# Side-chain swaps in a minibinder against a DUF6933 domain

The target was a DUF6933 domain-containing protein from Actinomycetes.

Target sequence: MGDWYVNATPWQPQVAILVNERTLVPVLIPLAPAASMSKRAPGAIEEVLTAHGMPEGLLAAELDHMREVRIAQTVDRSVVGSMNDFIYLADVWRSRDLSLSLLDLSLRLAHVPCSPLSKRQVFPDAEFAALIANTRSG

Starting binder: QEEFSDDDEELFERARKIFIKFIAKVDENESFEEQFEKLKKLLSKEFSKKNALKFAKFFFYKYVKGLNR

Modelled complex:
Amino acid sequence: MGDWYVNATPWQPQVAILVNERTLVPVLIPLAPAASMSKRAPGAIEEVLTAHGMPEGLLAAELDHMREVRIAQTVDRSVVGSMNDFIYLADVWRSRDLSLSLLDLSLRLAHVPCSPLSKRQVFPDAEFAALIANTRSG
Amino acid sequence: QEEFSDDDEELFERARKIFIKFIAKVDENESFEEQFEKLKKLLSKEFSKKNALKFAKFFFYKYVKGLNR
Repeated sequence: MGDWYVNATPWQPQVAILVNERTLVPVLIPLAPAASMSKRAPGAIEEVLTAHGMPEGLLAAELDHMREVRIAQTVDRSVVGSMNDFIYLADVWRSRDLSLSLLDLSLRLAHVPCSPLSKRQVFPDAEFAALIANTRSG
Repeated sequence: QEEFSDDDEELFERARKIFIKFIAKVDENESFEEQFEKLKKLLSKEFSKKNALKFAKFFFYKYVKGLNR
């Protein structure tokens, strides 16, 4: 799946948003404590990808890959734009329903149309499904 | 399956932004038909009737197809 870009929400307590380079699938995790955030990221990514239906074998391979994958701040303006859309929507949804977990929000955000995906699958979850289908296709 | 020209890319981006605002405020208790009519009405404020219908179908059908709720 490639690298994961990171940004912070303006929320209190702060939440980190991770966005996959290839699919734009978002993952929300608590930012605090910041020193452990990169250690917590693989587990949160695993949880979200499992919920998107990533096959067990592909997930294991992806987690092995993540030990060498950098979490980096986003410099791509189109990805920053998608992150801003995600933050806007998550803020609206969480204000309406305080029971939504970060996992719930992450899954809903994957079903949001993104500019970088406009000529492909448009939605991150659809892009993820296409990626999985292509990886398993013979 | 519809491909868009360069001019259509600008229109597509505008429609996408309207769709973002639509899903932020959508009433999930309404039927899909009611939700679709509201989206079509929103798009009609910015686009011709033909383009509003085209974008409403494109975004809403993809949106509904991917829902697991």

All structures and binding outcomes here were predicted by computation, and none was measured.

## p.Gln1Ser, p.Lys25Gly and p.Lys62His

In the starting binder, Gln1 had no stable contact, Lys25 grazed target Arg96, and Lys62, in helix 3, lay against target Val122 and Phe123. What these swaps did, in the prediction, was boost binding, and the variant became the incumbent, the design to beat.

His62 packed against target His111, Phe123 and Asp125 and hydrogen-bonded to Asp125, while Ser1 and Gly25 added no contacts. An imidazole offers both a flat face and a hydrogen-bond donor, which probably suited this aromatic and acidic patch, although the swap was not tested alone.

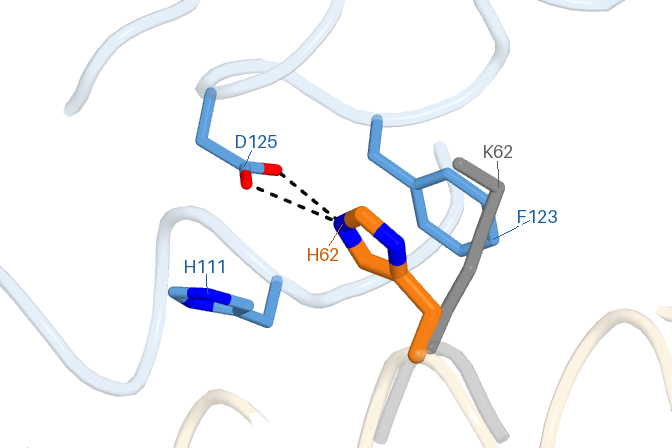
The p.Lys62His swap beside target His111, Phe123 and Asp125, with the old binder overlaid on the new pose (old side chain gray, new orange, target residues blue). Dashes in these pictures mark polar contacts in a single prediction; the text goes by what most predictions agree on, which may be fewer bonds.

## p.Arg16His, p.Val26Thr and p.His62Asp

Binder Arg16, in helix 1, formed a salt bridge with target Asp85 and lay along Pro113 to Ser115. The backbone of binder Val26 bonded to target Arg96, and His62 held its new patch. What this variant did to predicted binding, relative to the incumbent, was reduce it.

Thr26 kept the backbone bond, but His16 lost the salt bridge and Asp62 touched only target Phe123. A carboxylate near the target's Asp125 may have been unwelcome.

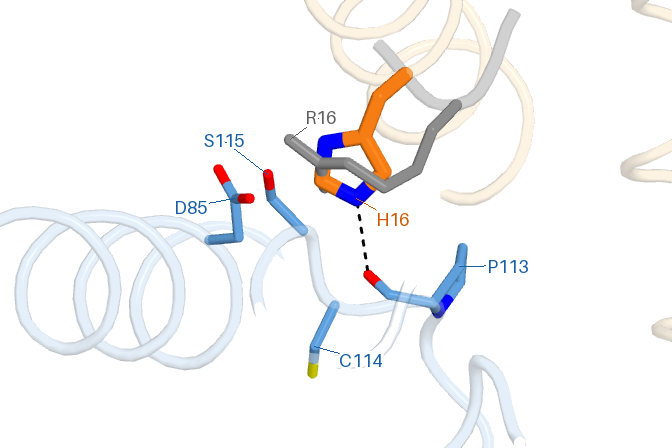
The p.Arg16His swap with target Asp85, Pro113, Cys114 and Ser115.

## p.Glu28Gln, p.His62Thr and p.Gly66Ser

The binder's loop residue Glu28 paired with target Arg96, His62 bonded to target Asp125, and Gly66 brushed target Arg108 and His111. In this variant, predicted recognition of the target was far poorer than in the incumbent.

Neutral Gln28 found no lasting partner, and Thr62 reached only target Phe123. Ser66 picked up a hydrogen bond to target Asp125, apparently too little to offset the missing salt bridge and ring.

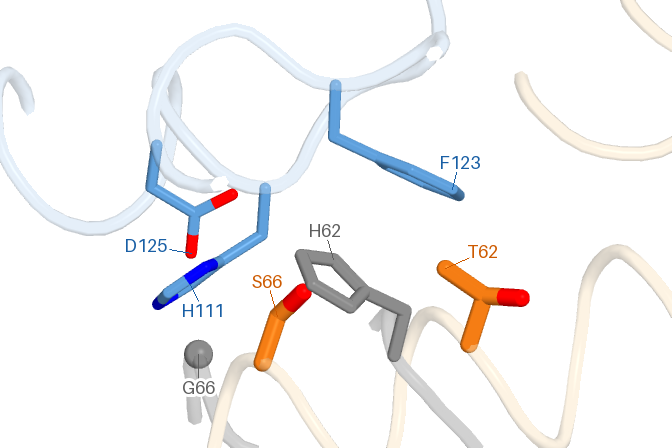
The p.His62Thr and p.Gly66Ser swaps with target His111, Phe123 and Asp125.

## p.Phe19Arg, p.Glu28Ile and p.Lys65Asn

Binder Phe19 rested on target Pro113, Glu28 paired with target Arg96, and Lys65 skimmed target His111. So, variant versus incumbent: the variant was predicted to bind far more weakly.

It could not be placed reliably, so its contacts were unknown. Putting a charge against a nonpolar proline and deleting a salt bridge were both plausible causes.

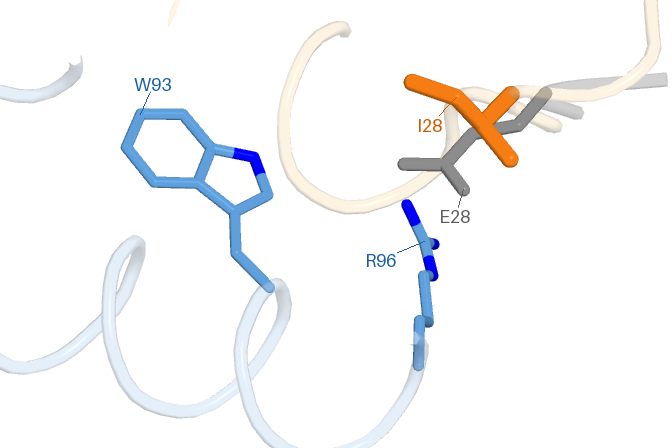
The p.Glu28Ile swap near target Trp93 and Arg96, with the variant overlaid on the earlier design's pose.

## p.Phe12Asn, p.His62Phe and p.Leu67Arg

Binder Phe12 covered target Ser118 and Val122, His62 bonded to target Asp125, and Leu67 leaned on target Arg108. Were the binder to take on these swaps, the expected result would be a large loss of binding.

Asn12 and Arg67 made no persistent contact, the latter perhaps repelled by the target arginine. Phe62 still met target Phe123, but its ring had no donor for Asp125.

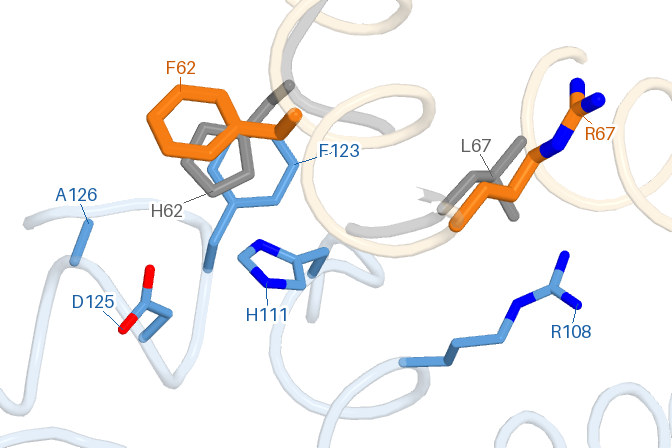
The p.His62Phe and p.Leu67Arg swaps with target Arg108, His111, Phe123, Asp125 and Ala126.

## p.Arg16His, p.Phe19Tyr and p.Glu28Arg

Binder Arg16 and Glu28 formed salt bridges with target Asp85 and Arg96, respectively, and Phe19 sat on target Pro113. What these swaps did, basically, was leave predicted binding as it was, and the incumbent stayed.

His16 again gave up target Asp85, Tyr19 stayed on the proline, and Arg28 found a different partner in target Asp97. Binder Ile23 also gained contact with target Trp93. These gains may have balanced the losses, and the bridge from position 16 appeared dispensable in this setting.

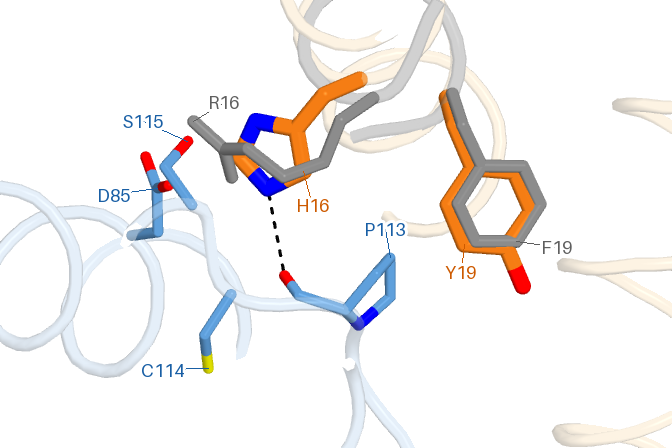
The p.Arg16His and p.Phe19Tyr swaps with target Asp85, Pro113, Cys114 and Ser115.

## p.Glu13Phe, p.Phe58Met and p.Phe59Tyr

Binder Glu13 hydrogen-bonded to target Ser115. In helix 3, Phe58 and Phe59 shared target Phe123 and also touched Val122 and Pro113, respectively. What this variant did to modelled binding, against the incumbent, was lower it.

Phe13 could not keep the hydrogen bond, and Met58 lost target Val122. Tyr59 retained its partners, but binder Ile20 slipped off target Pro113. The lost polar bond may have contributed.

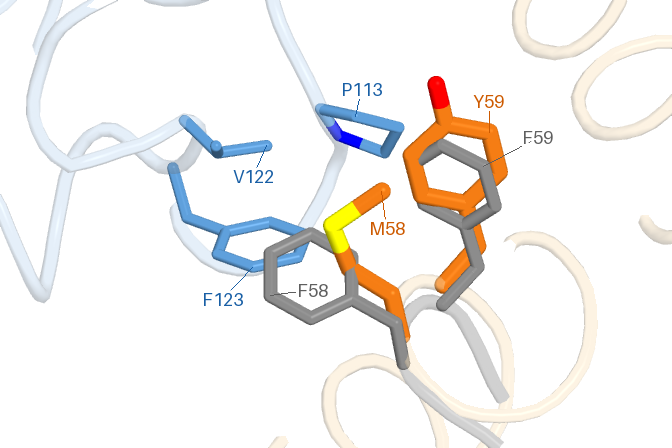
The p.Phe59Tyr and p.Phe58Met swaps with target Pro113, Val122 and Phe123.

## p.Ser1Asn, p.Glu3Asn and p.Arg69Gln

Binder Ser1 and Glu3 had no regular partners, while the terminal Arg69 bonded to the backbone of target Ala51 and lay on Leu107. In this variant, computed recognition of the target was about equal to that of the incumbent, which was retained.

Neither asparagine engaged the target, and Gln69 merely grazed target His111. The tail's contacts therefore seemed to be worth little.

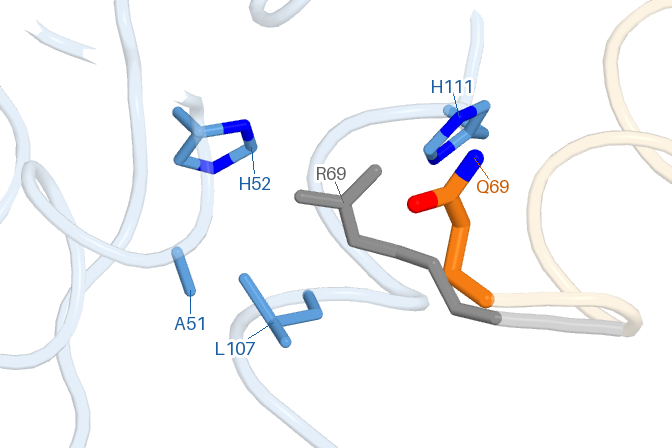
The p.Arg69Gln swap with target Ala51, His52, Leu107 and His111.

## p.Phe58Leu, p.Phe59Trp and p.Leu67Met

Binder Phe58 and Phe59 together covered target Pro113, Val122 and Phe123, and Leu67 met target Arg108. So, this variant versus the incumbent: the variant bound more weakly in the model.

Leu58 hardly reached target Phe123, whereas Trp59 and Met67 kept the old partners. Binder Arg16 lost its backbone bond to target Pro113, and Ile20 left that proline too. The bulky indole may have crowded the site.

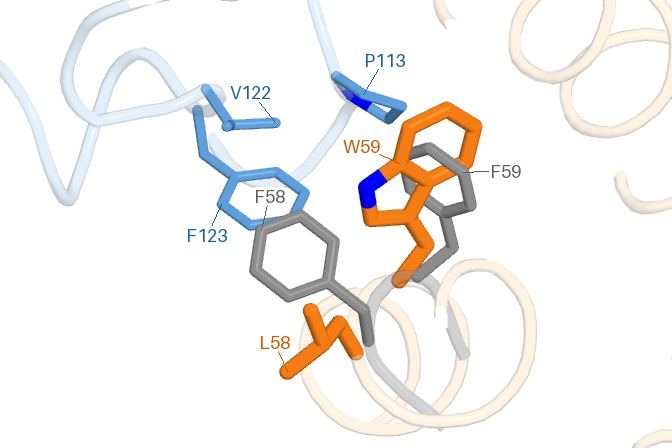
The p.Phe59Trp and p.Phe58Leu swaps with target Pro113, Val122 and Phe123.

## p.Glu3Gln, p.Arg16Lys and p.Phe58Val

Binder Glu3 lay clear of the target, Arg16 linked target Asp85 with the Pro113 to Ser115 stretch, and Phe58 touched target Val122 and Phe123. Were the binder to adopt these swaps, the predicted result would be improved binding. The variant became the incumbent.

Gln3 stayed free. Lys16 kept the salt bridge and hydrogen-bonded to target Ser115, and Val58 retained only target Phe123. Binder Phe12 now extended onto target Cys114 and Ser115, and Ile20 traded target Pro113 for Asp85. Slimmer side chains may have let helix 1 settle better, though no single swap could be credited.

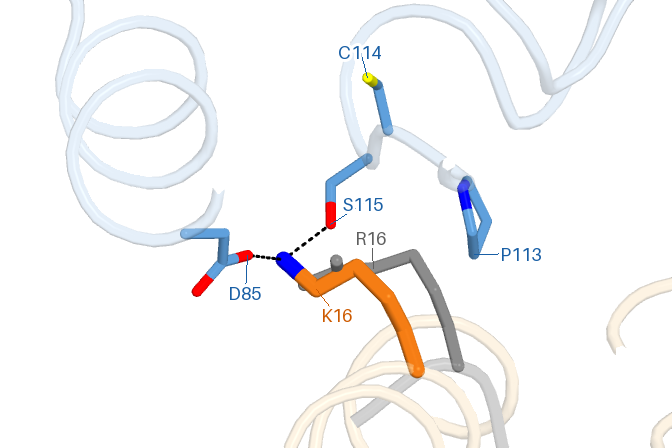
The p.Arg16Lys swap with target Asp85, Pro113, Cys114 and Ser115.

## p.Glu13Val, p.Glu28Gln and p.His62Trp

Binder Glu13, Glu28 and His62 made polar bonds to target Ser115, Arg96 and Asp125, respectively. What these swaps did was sharply reduce predicted binding.

Trp62 packed broadly and bonded to target His111 and Asp125, but binder Phe59 lost target Phe123. Val13 and Gln28 only brushed their former partners. The indole's extra contacts evidently did not make up for the losses, of which the salt bridge was a likely factor.

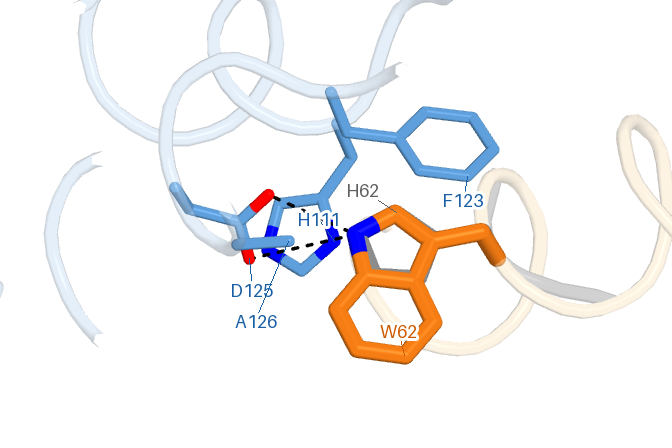
The p.His62Trp swap with target His111, Phe123, Asp125 and Ala126.

## p.Gly25Ala, p.Val26Ile and p.His62Pro

Binder Gly25 and Val26 lightly touched target Arg96, and His62 spanned target His111, Phe123 and Asp125. What the variant did to expected binding, relative to the incumbent, was weaken it.

Ala25 and Ile26 remained marginal. Pro62 kept only target Phe123, which binder Val58 and Phe59 both left. Proline lacks a donor and can distort a helix, which could explain the wider disturbance.

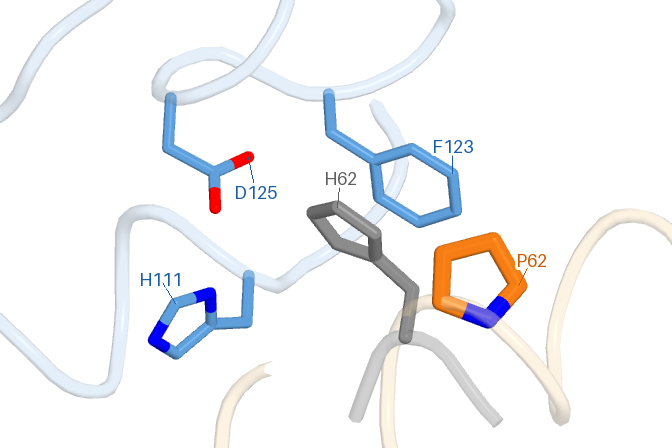
The p.His62Pro swap with target His111, Phe123 and Asp125.

## p.Glu28His, p.Val58Tyr and p.His62Asn

Binder Glu28 paired with target Arg96, while Val58 and His62 shared target Phe123 and His62 also held Asp125. In this variant, modelled recognition was much poorer than in the incumbent.

Tyr58 reached target Val122, and Asn62 bonded to target His111 but lost Asp125. His28 formed no salt bridge. Losing those links to charged target residues probably outweighed the additions.

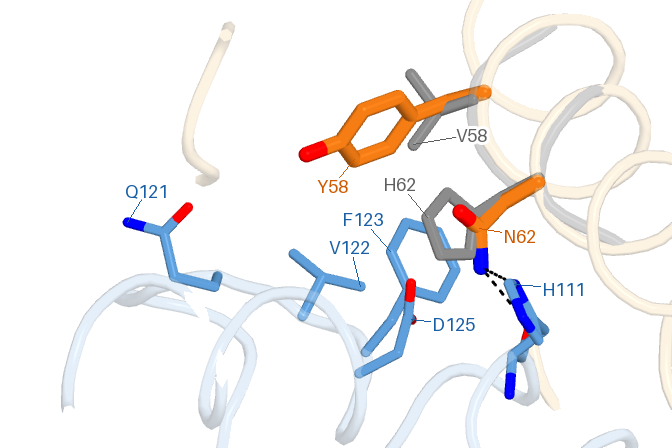
The p.His62Asn and p.Val58Tyr swaps with target His111, Gln121, Val122, Phe123 and Asp125.

## p.Ser5Thr, p.Glu9Ser and p.Glu13Asp

Early in helix 1, binder Ser5 and Glu9 skirted target Lys119, Glu9 also grazed Ser118, and Glu13 bonded to target Ser115. So, variant versus incumbent: they were predicted to bind about the same, and the incumbent stood.

Thr5 and Ser9 contributed little contact, and Asp13 preserved the hydrogen bond. A shorter carboxylate apparently served as well.

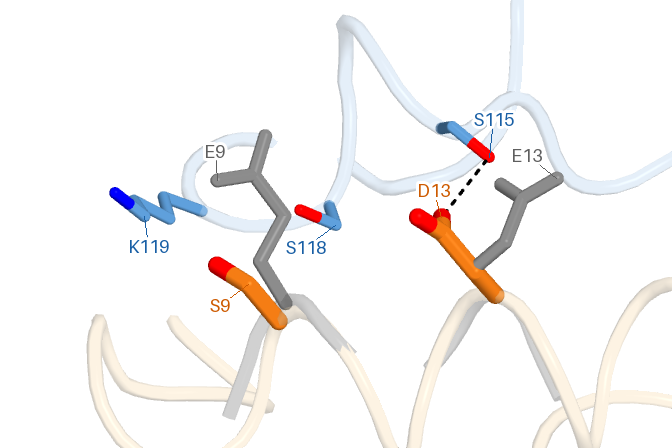
The p.Glu9Ser and p.Glu13Asp swaps with target Ser115, Ser118 and Lys119.

## p.Phe12Leu, p.Ile23Met and p.Val58Pro

Binder Phe12 spread over target Cys114, Ser115, Ser118 and Val122, Ile23 met target Leu89, and Val58 met target Phe123. Were the binder to carry these swaps, the computed result would be a steep loss of binding.

Met23 added target Val112, but Leu12 kept only target Ser118 and Pro58 scarcely touched Phe123. Leucine probably could not replace the ring's broad face, and proline may have strained helix 3.

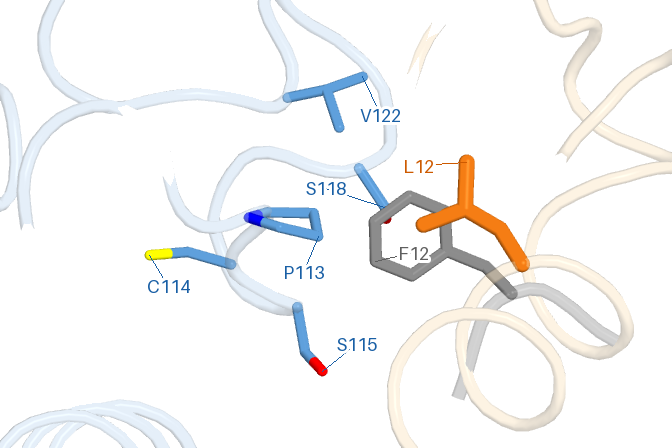
The p.Phe12Leu swap with target Pro113, Cys114, Ser115, Ser118 and Val122.

## p.Ile20Arg, p.Ala24Leu and p.Val58Ile

Binder Ile20 nestled among target Asp85, Tyr88, Leu89 and Val112. Ala24 fitted against target Tyr88 and Val92, its backbone bonded to Arg96, and Val58 touched target Phe123. What these swaps did, by prediction, was cut binding severely.

No trustworthy arrangement of the complex emerged. A long charged chain at 20 and added bulk at 24 may have kept helix 1 from seating on this largely nonpolar surface.

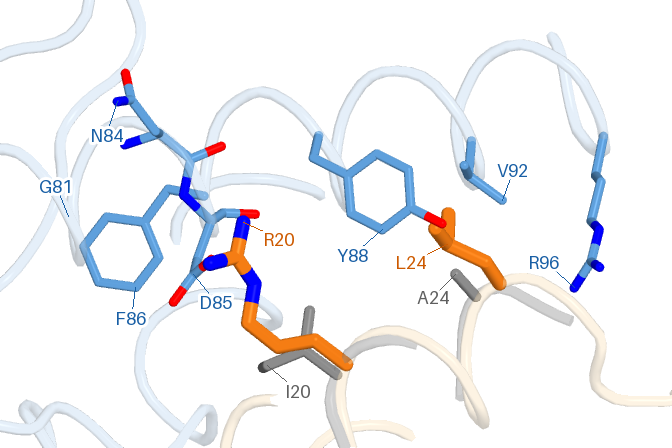
The p.Ile20Arg and p.Ala24Leu swaps near target Asp85, Tyr88, Val92 and Arg96, with the variant overlaid on the earlier design's pose.

## p.Phe4Met, p.Phe19Met and p.Gly25Phe

Binder Phe4 and Gly25 just reached target Lys119 and Arg96, respectively, and Phe19 lay on target Pro113. What this variant did to predicted binding, compared with the incumbent, was diminish it.

Met19 stayed on the proline, and Met4 and Phe25 made only glancing contacts. The binder shifted, however, with Phe12 leaving target Cys114 and Val122 and Val58 leaving target Phe123. The contacts did not reveal which swap moved it.

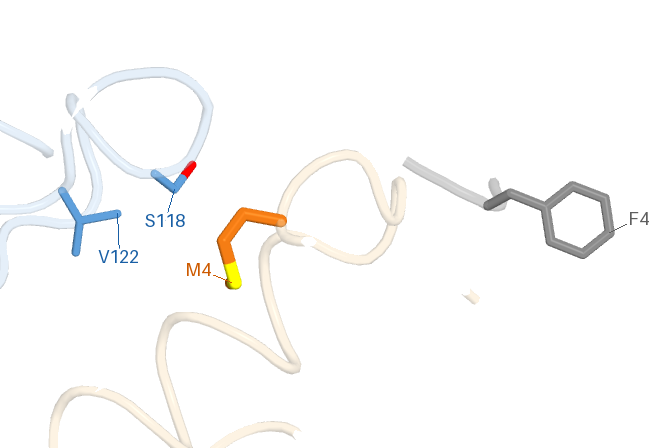
The p.Phe4Met swap near target Ser118 and Val122, with the old binder overlaid on the new pose.

## The resulting design and the target's preferences

The best design carried p.Gln1Ser, p.Glu3Gln, p.Arg16Lys, p.Lys25Gly, p.Phe58Val and p.Lys62His. It was predicted to bind better than the starting binder, with a confidently modelled interface.

Final binder: SEQFSDDDEELFERAKKIFIKFIAGVDENESFEEQFEKLKKLLSKEFSKKNALKFAKVFFYHYVKGLNR

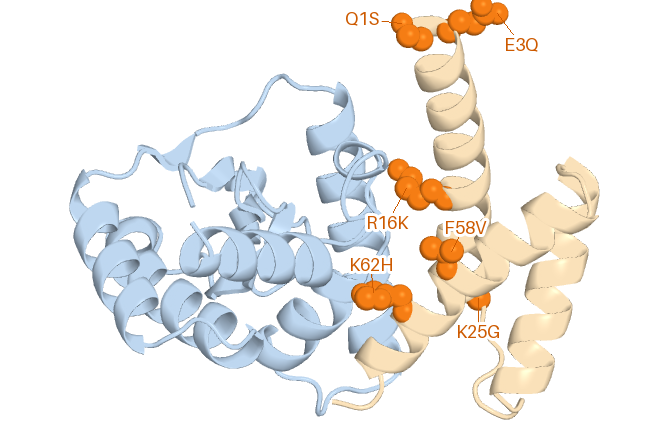
The final complex, with the target pale blue, the binder pale orange and side chains that differ from the start as orange spheres.

Because swaps came in groups, the preference at each position remained an inference. In binder helix 1, the predictions favored phenylalanine at 12 over target Cys114 to Val122, a carboxylate at 13 for target Ser115, and lysine at 16 for target Asp85. They also favored a ring at 19 on target Pro113, with nonpolar Ile20, Ile23 and small Ala24 against target Tyr88, Leu89 and Val92.

At binder position 28, they favored a charge able to form a salt bridge, either glutamate with target Arg96 or arginine with target Asp97. In helix 3, they favored Val58 and Phe59 around target Phe123, Leu67 against target Arg108, and histidine at 62, which combined packing with a bond to target Asp125. The binder's termini tolerated change.

The variants predicted to bind worse suggested avoiding a neutral residue at 28, any of the tested replacements for His62, a smaller residue at 12, arginine at 19 or 20, extra bulk at 24 or 59, and proline within helix 3.